Q: The target is coenzyme PQQ synthesis protein D (PqqD) from Cyclobacterium, possibly just one domain of it: MSSKQISRSDSYVFNEIEGDIVMMDVSNGSYATLNETGKSIWLLLENPKTISEITEALLAEYEVSKEQCEKTVNEFLKKMAEANAIVIK

The starting design is a 76-residue minibinder: PPRAKSRRRFLAYLGKSPGARRALKERLGAETLEELERRFLAEAGADPDSDSPEAVARNMRLGFRLLRQVVEELRQ

Here is the predicted structure of the unmutated complex.
């Protein structure tokens, strides 16, 4: 998991509206809004990254424990993978 | 020309990723995308190109709402 590359899927359109990321799967119309943490992770994925790279970037930006950060990142990535918003290879 | 500018701005409201815009065009096709744009311009009224934060937010929400409607229509 930590060595795998994570990238954005091409199936979603997204934009930033009033500070939030709004996104929609163009194949089925599924719609989502990302909170501050989800937005941070999504923006980091402008280029493919590993979980370790995502976690380190967030730890540099936020005052959270490594354990909590890893949990949050993994939970977010799991939801996004289930929604086909990211690709894990 | 004003029409070309408005079309480019409308597509930007729907997404910032070239990959996502390409997927959008492939999913909808040219005729459907033109219809989506026509609906957007009709509802945006005189303000489709405004740079005010409020107008930009409103236009983005409108674009996403219309996209959802069109995608739902295609599923029928």
């Amino acid at each position: 998991m930590s060595s795998k590359q994570i990238s954005r899927s091409d199936s979603y359109v997204f934009n930033e509206i009033e500070g939030d990321i709004v996104m929609m799967d163009v194949s089925n119309g599924s719609y989502a809004t990302l909170n501050e943490t989800g937005k941070s992770i999504w923006l980091l994925l402008e280029n493919p990254k590993t979980i370790s790279e995502i976690t380190e970037a967030l730890l540099a930006e936020y005052e959270v424990s490594k354990e909590q950060c890893e949990k949050t990142v993994n939970e977010f990535l799991k939801k996004m993978a289930e929604a086909n918003a990211i690709v894990i290879k | 020309p004003p029409r070309a500018k408005s079309r480019r701005r409308f597509l930007a409201y729907l997404g910032k990723s070239p990959g996502a815009r390409r997927a959008l065009k492939e999913r909808l096709g040219a005729e459907t995308l033109e219809e989506l744009e026509r609906r957007f311009l009709a509802e945006a009224g005189a303000d489709p190109d405004s740079d005010s934060p409020e107008a930009v937010a409103r236009n983005m929400r409108l674009g996403f709402r219309l996209l959802r409607q069109v995608v739902e229509e295609l599923r029928q």

How does it sit on the target?

A: It has no well-defined placement. Every structure and binding outcome here is computed, and none is measured. Each candidate makes substitutions in the best binder so far, the incumbent, and is compared with it.

Q: Would A46E likely compromise the binder's hold on the target?

A: Unlikely; the predicted hold stays about the same. This puts a negative charge in a binder loop, but neither version settles into a definite pose, so there are no contacts to compare. The starting design remains the incumbent.

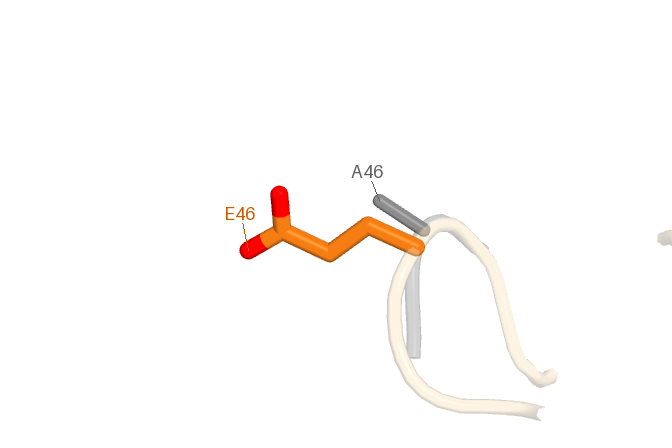
A46E, with no target residue close enough to draw; close-ups show the old side chain in gray, the new one in orange and target residues in blue. In every panel, a dashed line is a polar contact in that particular model; the description keeps to bonds found in a majority of the models.

Q: I need a binder at least as good as the incumbent. Does R27F+M60W clear that bar?

A: Yes, it roughly matches it in the prediction, though without displacing it. Large aromatic side chains in helices 2 and 4 offer more nonpolar surface, yet the binder's placement stays uncertain.

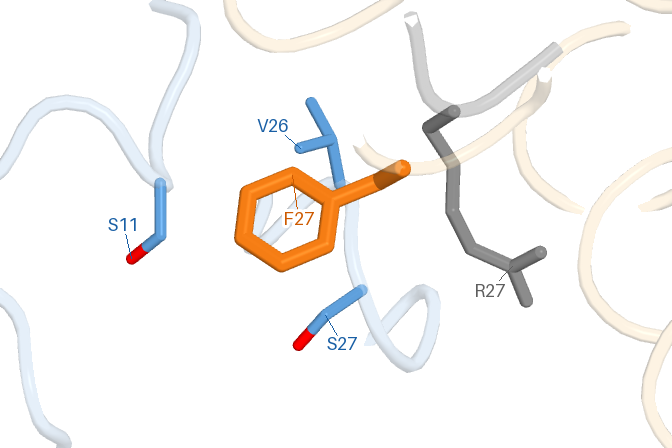
R27F with target residues S11, V26 and S27.

Q: True or false: R27H+M60Q strengthens binding to the target.

A: True, predicted binding improves, and a defined pose appears. The binder's H27 rests against the target's V26 and S27, while its Q60 hydrogen-bonds to the target's N15 and lies against N15 and I17. A compact ring may suit that target loop better than a long, charged arginine, and glutamine offers an amide to the nearby strand. The substitutions arrive together, so neither takes the credit alone. Both carry forward in the new incumbent.

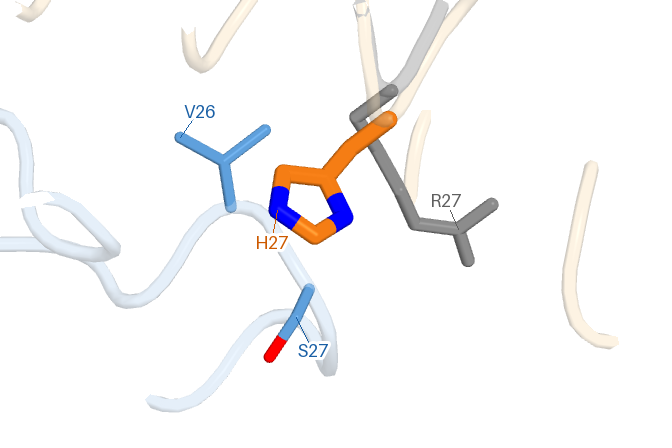
R27H with target residues V26 and S27.

Q: Is A57S likely to weaken the hold?

A: Unlikely; the modelled hold is about the same. In helix 4, A57 already touches the target's E18. Serine keeps that contact and adds a hydrogen bond to it, which may merely replace bonds to water. The incumbent keeps alanine.

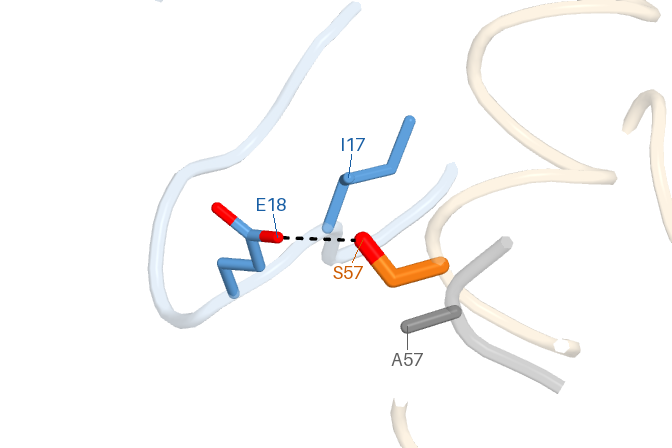
A57S with target residues I17 and E18.

Q: Does A12L+L14T at least equal the incumbent?

A: No, it is predicted to fall short. In helix 1, the backbone of A12 hydrogen-bonds to the target's N15, and L14 grazes target residues V13 to N15. The candidate has no reliable pose. Leucine adds bulk and threonine is less comfortable in a helix, so either could disturb this stretch of backbone. Neither is kept.

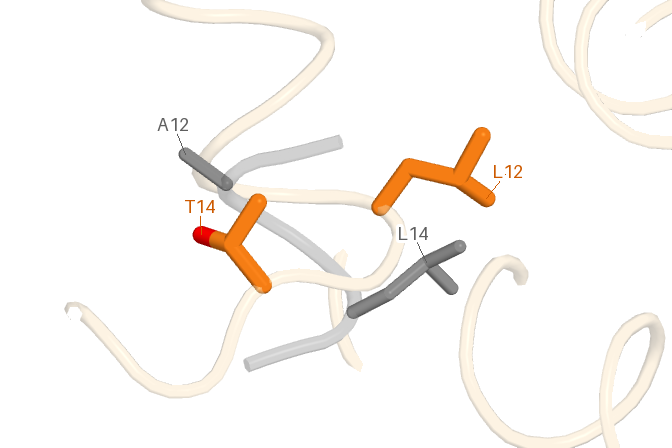
A12L+L14T laid onto the earlier design's pose, with no target residue close enough to draw.

Q: True or false: G15R+R61V tightens binding.

A: False; predicted binding gets much weaker, and the pose becomes uncertain. R61 in helix 4 lies along the target's I17 and forms a salt bridge with its E18, whereas valine has neither the reach nor the charge. Meanwhile, a large arginine replaces a loop glycine that skims the target's F14 and N15. Either could be responsible, and both are dropped.

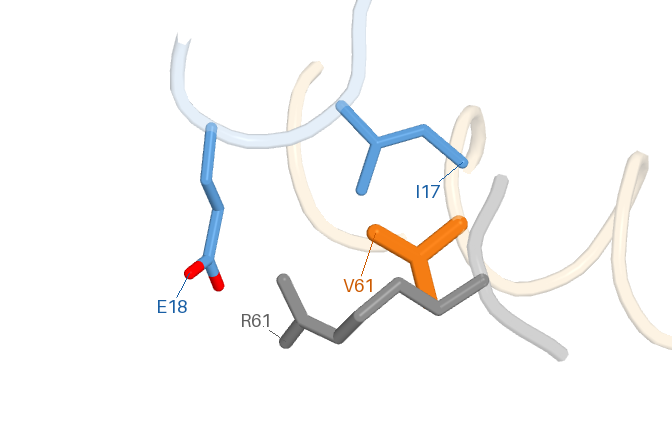
R61V with target residues I17 and E18.

Q: Would A20Y compromise the hold?

A: Yes, it is expected to. A20 in helix 2 only brushes the target's V13, and with tyrosine the binder loses its defined placement. There may be too little room for an aromatic ring, so a light contact need not mean a gap to fill. Alanine stays.

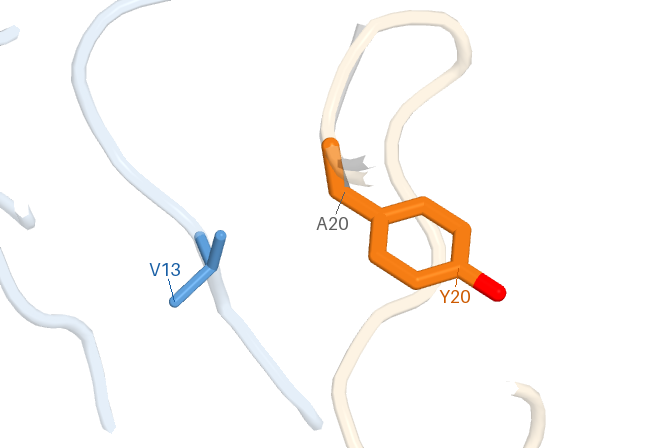
A20Y with target residue V13.

Q: I need something no worse than the incumbent. Does L24F+Q60R qualify?

A: No, it falls far short in the prediction. L24 in helix 2 nestles against the target's V13 and V26, and Q60 meets its N15 and I17. With both enlarged, no dependable pose remains. Phenylalanine may crowd the valines, or arginine may fit poorly against the strand. The incumbent stands.

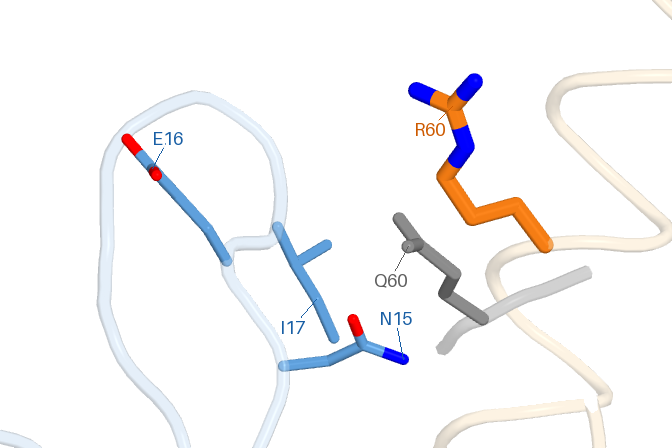
Q60R laid onto the earlier design's pose, with target residues N15, E16 and I17.

Q: True or false: G15M+Q60E improves binding.

A: False; modelled binding is much weaker, with no settled pose. Methionine adds bulk where the binder's loop passes the target's F14 and N15. Glutamate keeps the shape of Q60 but loses its hydrogen-bond donor and brings negative charge near the target's E16 and E18. Their effects cannot be separated, and neither is retained.

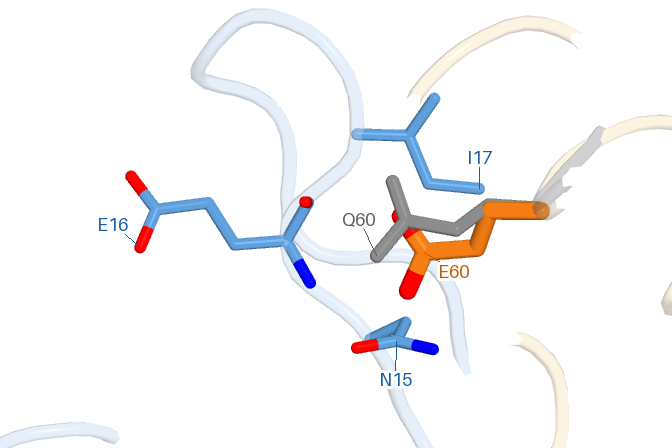
Q60E laid onto the earlier design's pose, with target residues N15, E16 and I17.

Q: Is G15A likely to loosen the binder's grip?

A: Yes, the predicted grip is weaker. A single added methyl group beside the target's F14 and N15 is enough to leave the pose in doubt. The loop may need a backbone shape that favors glycine, or space may be tight, and either would fit the results with arginine and methionine. Glycine stays.

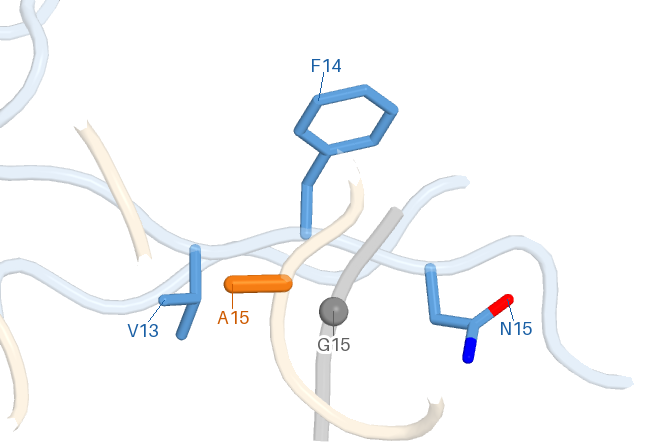
G15A with target residues V13, F14 and N15.

Q: Does F64L meet the bar set by the incumbent?

A: No, it is predicted to miss by a wide margin. From helix 4, F64 spreads over the target's V13, F14, V22, M23 and M24, a largely hydrophobic patch of strands. With leucine, the binder has no clear placement. Leucine is also nonpolar, so the size and flat face of the ring probably matter. F64 remains.

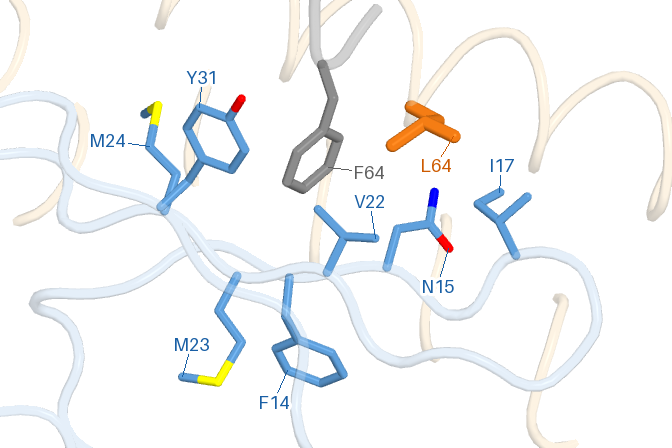
F64L with target residues F14, N15, I17, V22, M23, M24 and Y31.

Q: True or false: P1Q+E34D strengthens binding.

A: True, computed binding improves. Position 1 is at the binder's N-terminus and position 34 is in helix 3. Neither touches the target consistently, before or after, so their contacts do not explain the gain. The pair carries forward in the new incumbent.

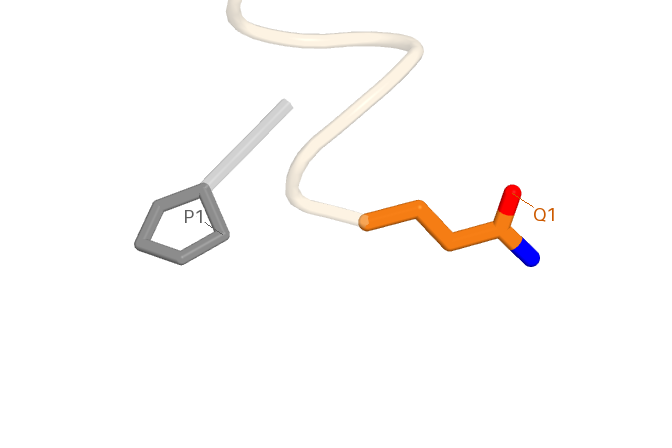
P1Q, with the old binder laid onto the new pose and no target residue close enough to draw.

Q: Would P48A likely compromise the hold?

A: Yes, the modelled hold weakens. Neither proline nor alanine in this binder loop makes lasting contact with the target. Proline's rigidity might help position the helices, but the interface offers no direct explanation. P48 is retained.

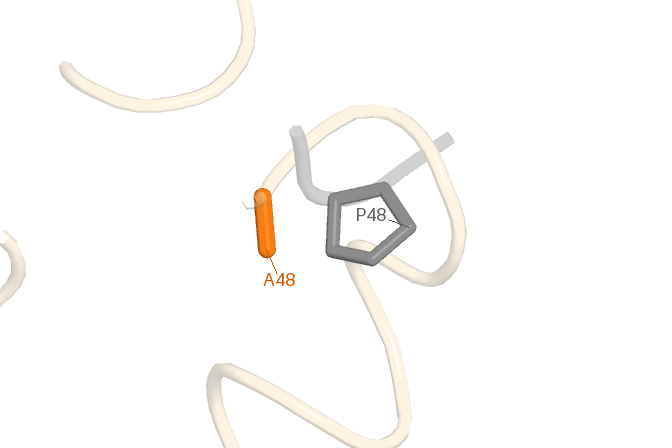
P48A, with no target residue close enough to draw.

Q: Is Q60E+F64L at least as good as the incumbent?

A: No, it is predicted to be far worse. In this incumbent, Q60 leans on the target's I17, and F64 covers its hydrophobic patch, now including Y31. The candidate has no trustworthy pose. F64L is already very costly alone, so this says little about glutamate at 60. Both are set aside.

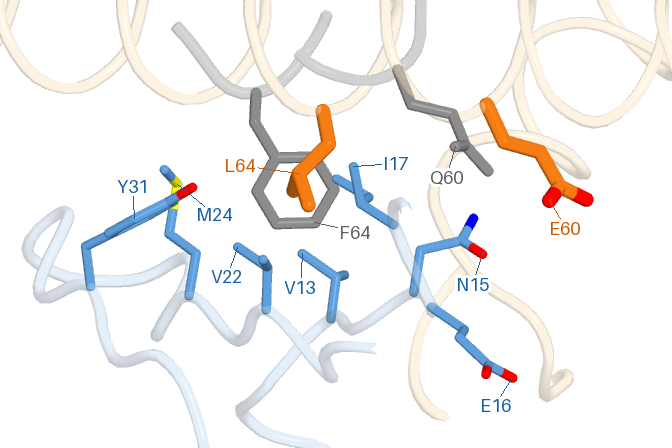
Q60E+F64L with target residues V13, N15, E16, I17, V22, M24 and Y31.

Q: True or false: G63A makes binding stronger.

A: True, predicted binding improves greatly. Position 63 makes no regular target contact with either residue, but the neighboring F64 gains contacts with the target's N15 and I17. Alanine favors a helix much more than glycine does, so it plausibly steadies helix 4 and seats the ring better. This candidate becomes the incumbent.

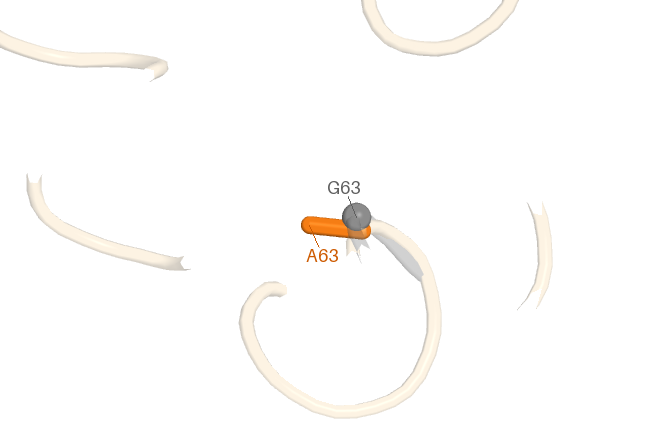
G63A, with no target residue close enough to draw.

Q: Would Q60M weaken the hold?

A: Unlikely; the expected hold is essentially unchanged. Here Q60 hydrogen-bonds to the backbone of the target's E16 and touches I17. Methionine, the starting residue, gives up that bond but lies against the target's N15 and I17. The hydrogen bond therefore seems dispensable in this design, perhaps because packing compensates. The incumbent keeps glutamine.

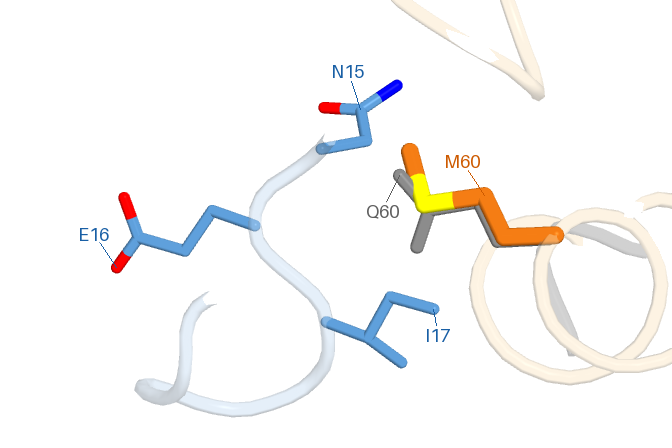
Q60M with target residues N15, E16 and I17.

Q: I need to match or beat the incumbent. Does A12V+G15S do that?

A: No, the prediction puts it far behind. The binder's V12 preserves the backbone hydrogen bond to the target's N15. Its S15 goes beyond glycine's glancing contact, touching the target's V13 and hydrogen-bonding to the backbone of F14. However, the binder's L28 loses contact with the target's V26. The local additions may shift the binder at a cost elsewhere, though either substitution could be the cause. Neither is adopted.

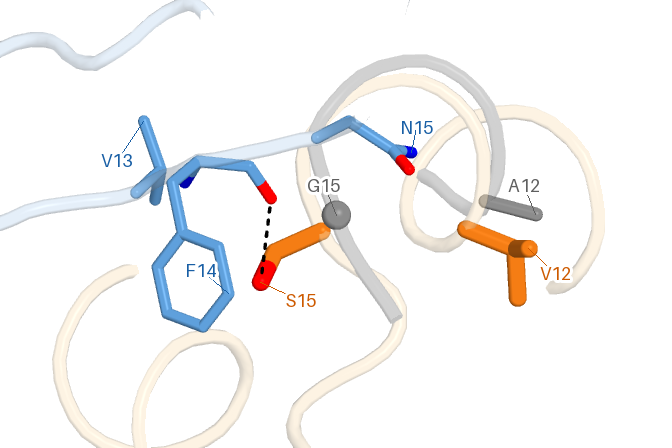
A12V+G15S with target residues V13, F14 and N15.

Q: True or false: A23E+L24Q strengthens binding.

A: False; predicted binding gets much weaker, and the placement is no longer clear. In helix 2, A23 lightly touches the target's D10, V13 and V26, while L24 fits against both valines. Glutamate may be repelled by D10, and glutamine puts a polar group against nonpolar surface. Either could account for the loss, and the incumbent stays.

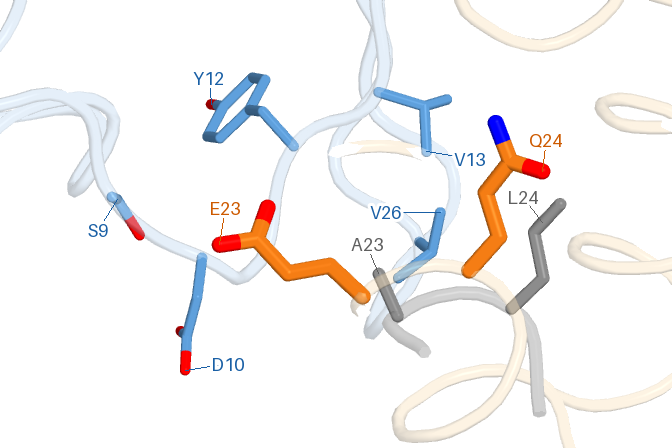
A23E+L24Q with target residues S9, D10, Y12, V13 and V26.

Q: Which design is best overall?

A: The one carrying P1Q+R27H+E34D+M60Q+G63A, which is predicted to bind far better than the start and has a confidently modelled interface: QPRAKSRRRFLAYLGKSPGARRALKEHLGAETLDELERRFLAEAGADPDSDSPEAVARNQRLAFRLLRQVVEELRQ

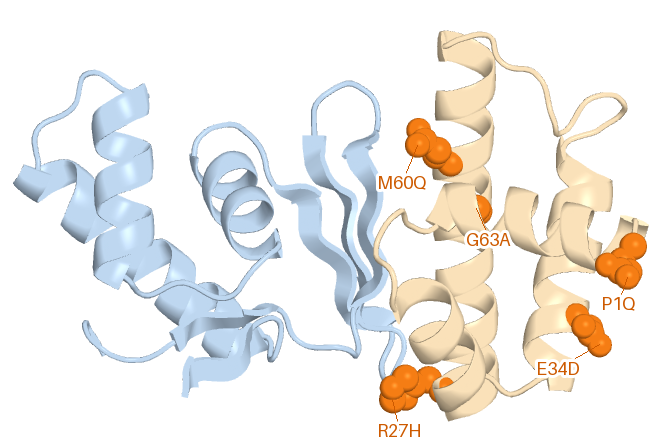
The whole final complex, with the target in pale blue, the binder in pale orange and side chains that differ from the start as orange spheres.

Q: What does this target want from a binder?

A: The predictions favor a broad aromatic side chain at binder position 64, covering the target's V13, F14, N15, I17, V22 and M24, with helix-friendly alanine beside it at 63. Along the same helix, R61 supplies length and positive charge for the target's I17 and E18, while 60 accepts glutamine or methionine and 57 accepts alanine or serine. The binder's L67, R68, V71 and R75 extend the interface across the target's M24, V26, N28 and G29, though they are untested.

From helix 2, the favored design surrounds the target's V26 with nonpolar L24 and L28 and the compact ring of H27. Binder residues 12 to 14 make backbone hydrogen bonds to the target's F14 and N15, and the binder's S17 rests on F14.

The predictions argue against shrinking F64 to leucine, giving position 15 a side chain, putting a bulky ring at 20 or replacing the loop proline at 48 with alanine. Changes to A12, L14, A23, L24 and R61, and charged residues at 60, fare poorly only as parts of pairs, so those warnings are less certain. Overall, the models favor a well-seated hydrophobic center and a steady binder backbone over simply adding hydrogen bonds.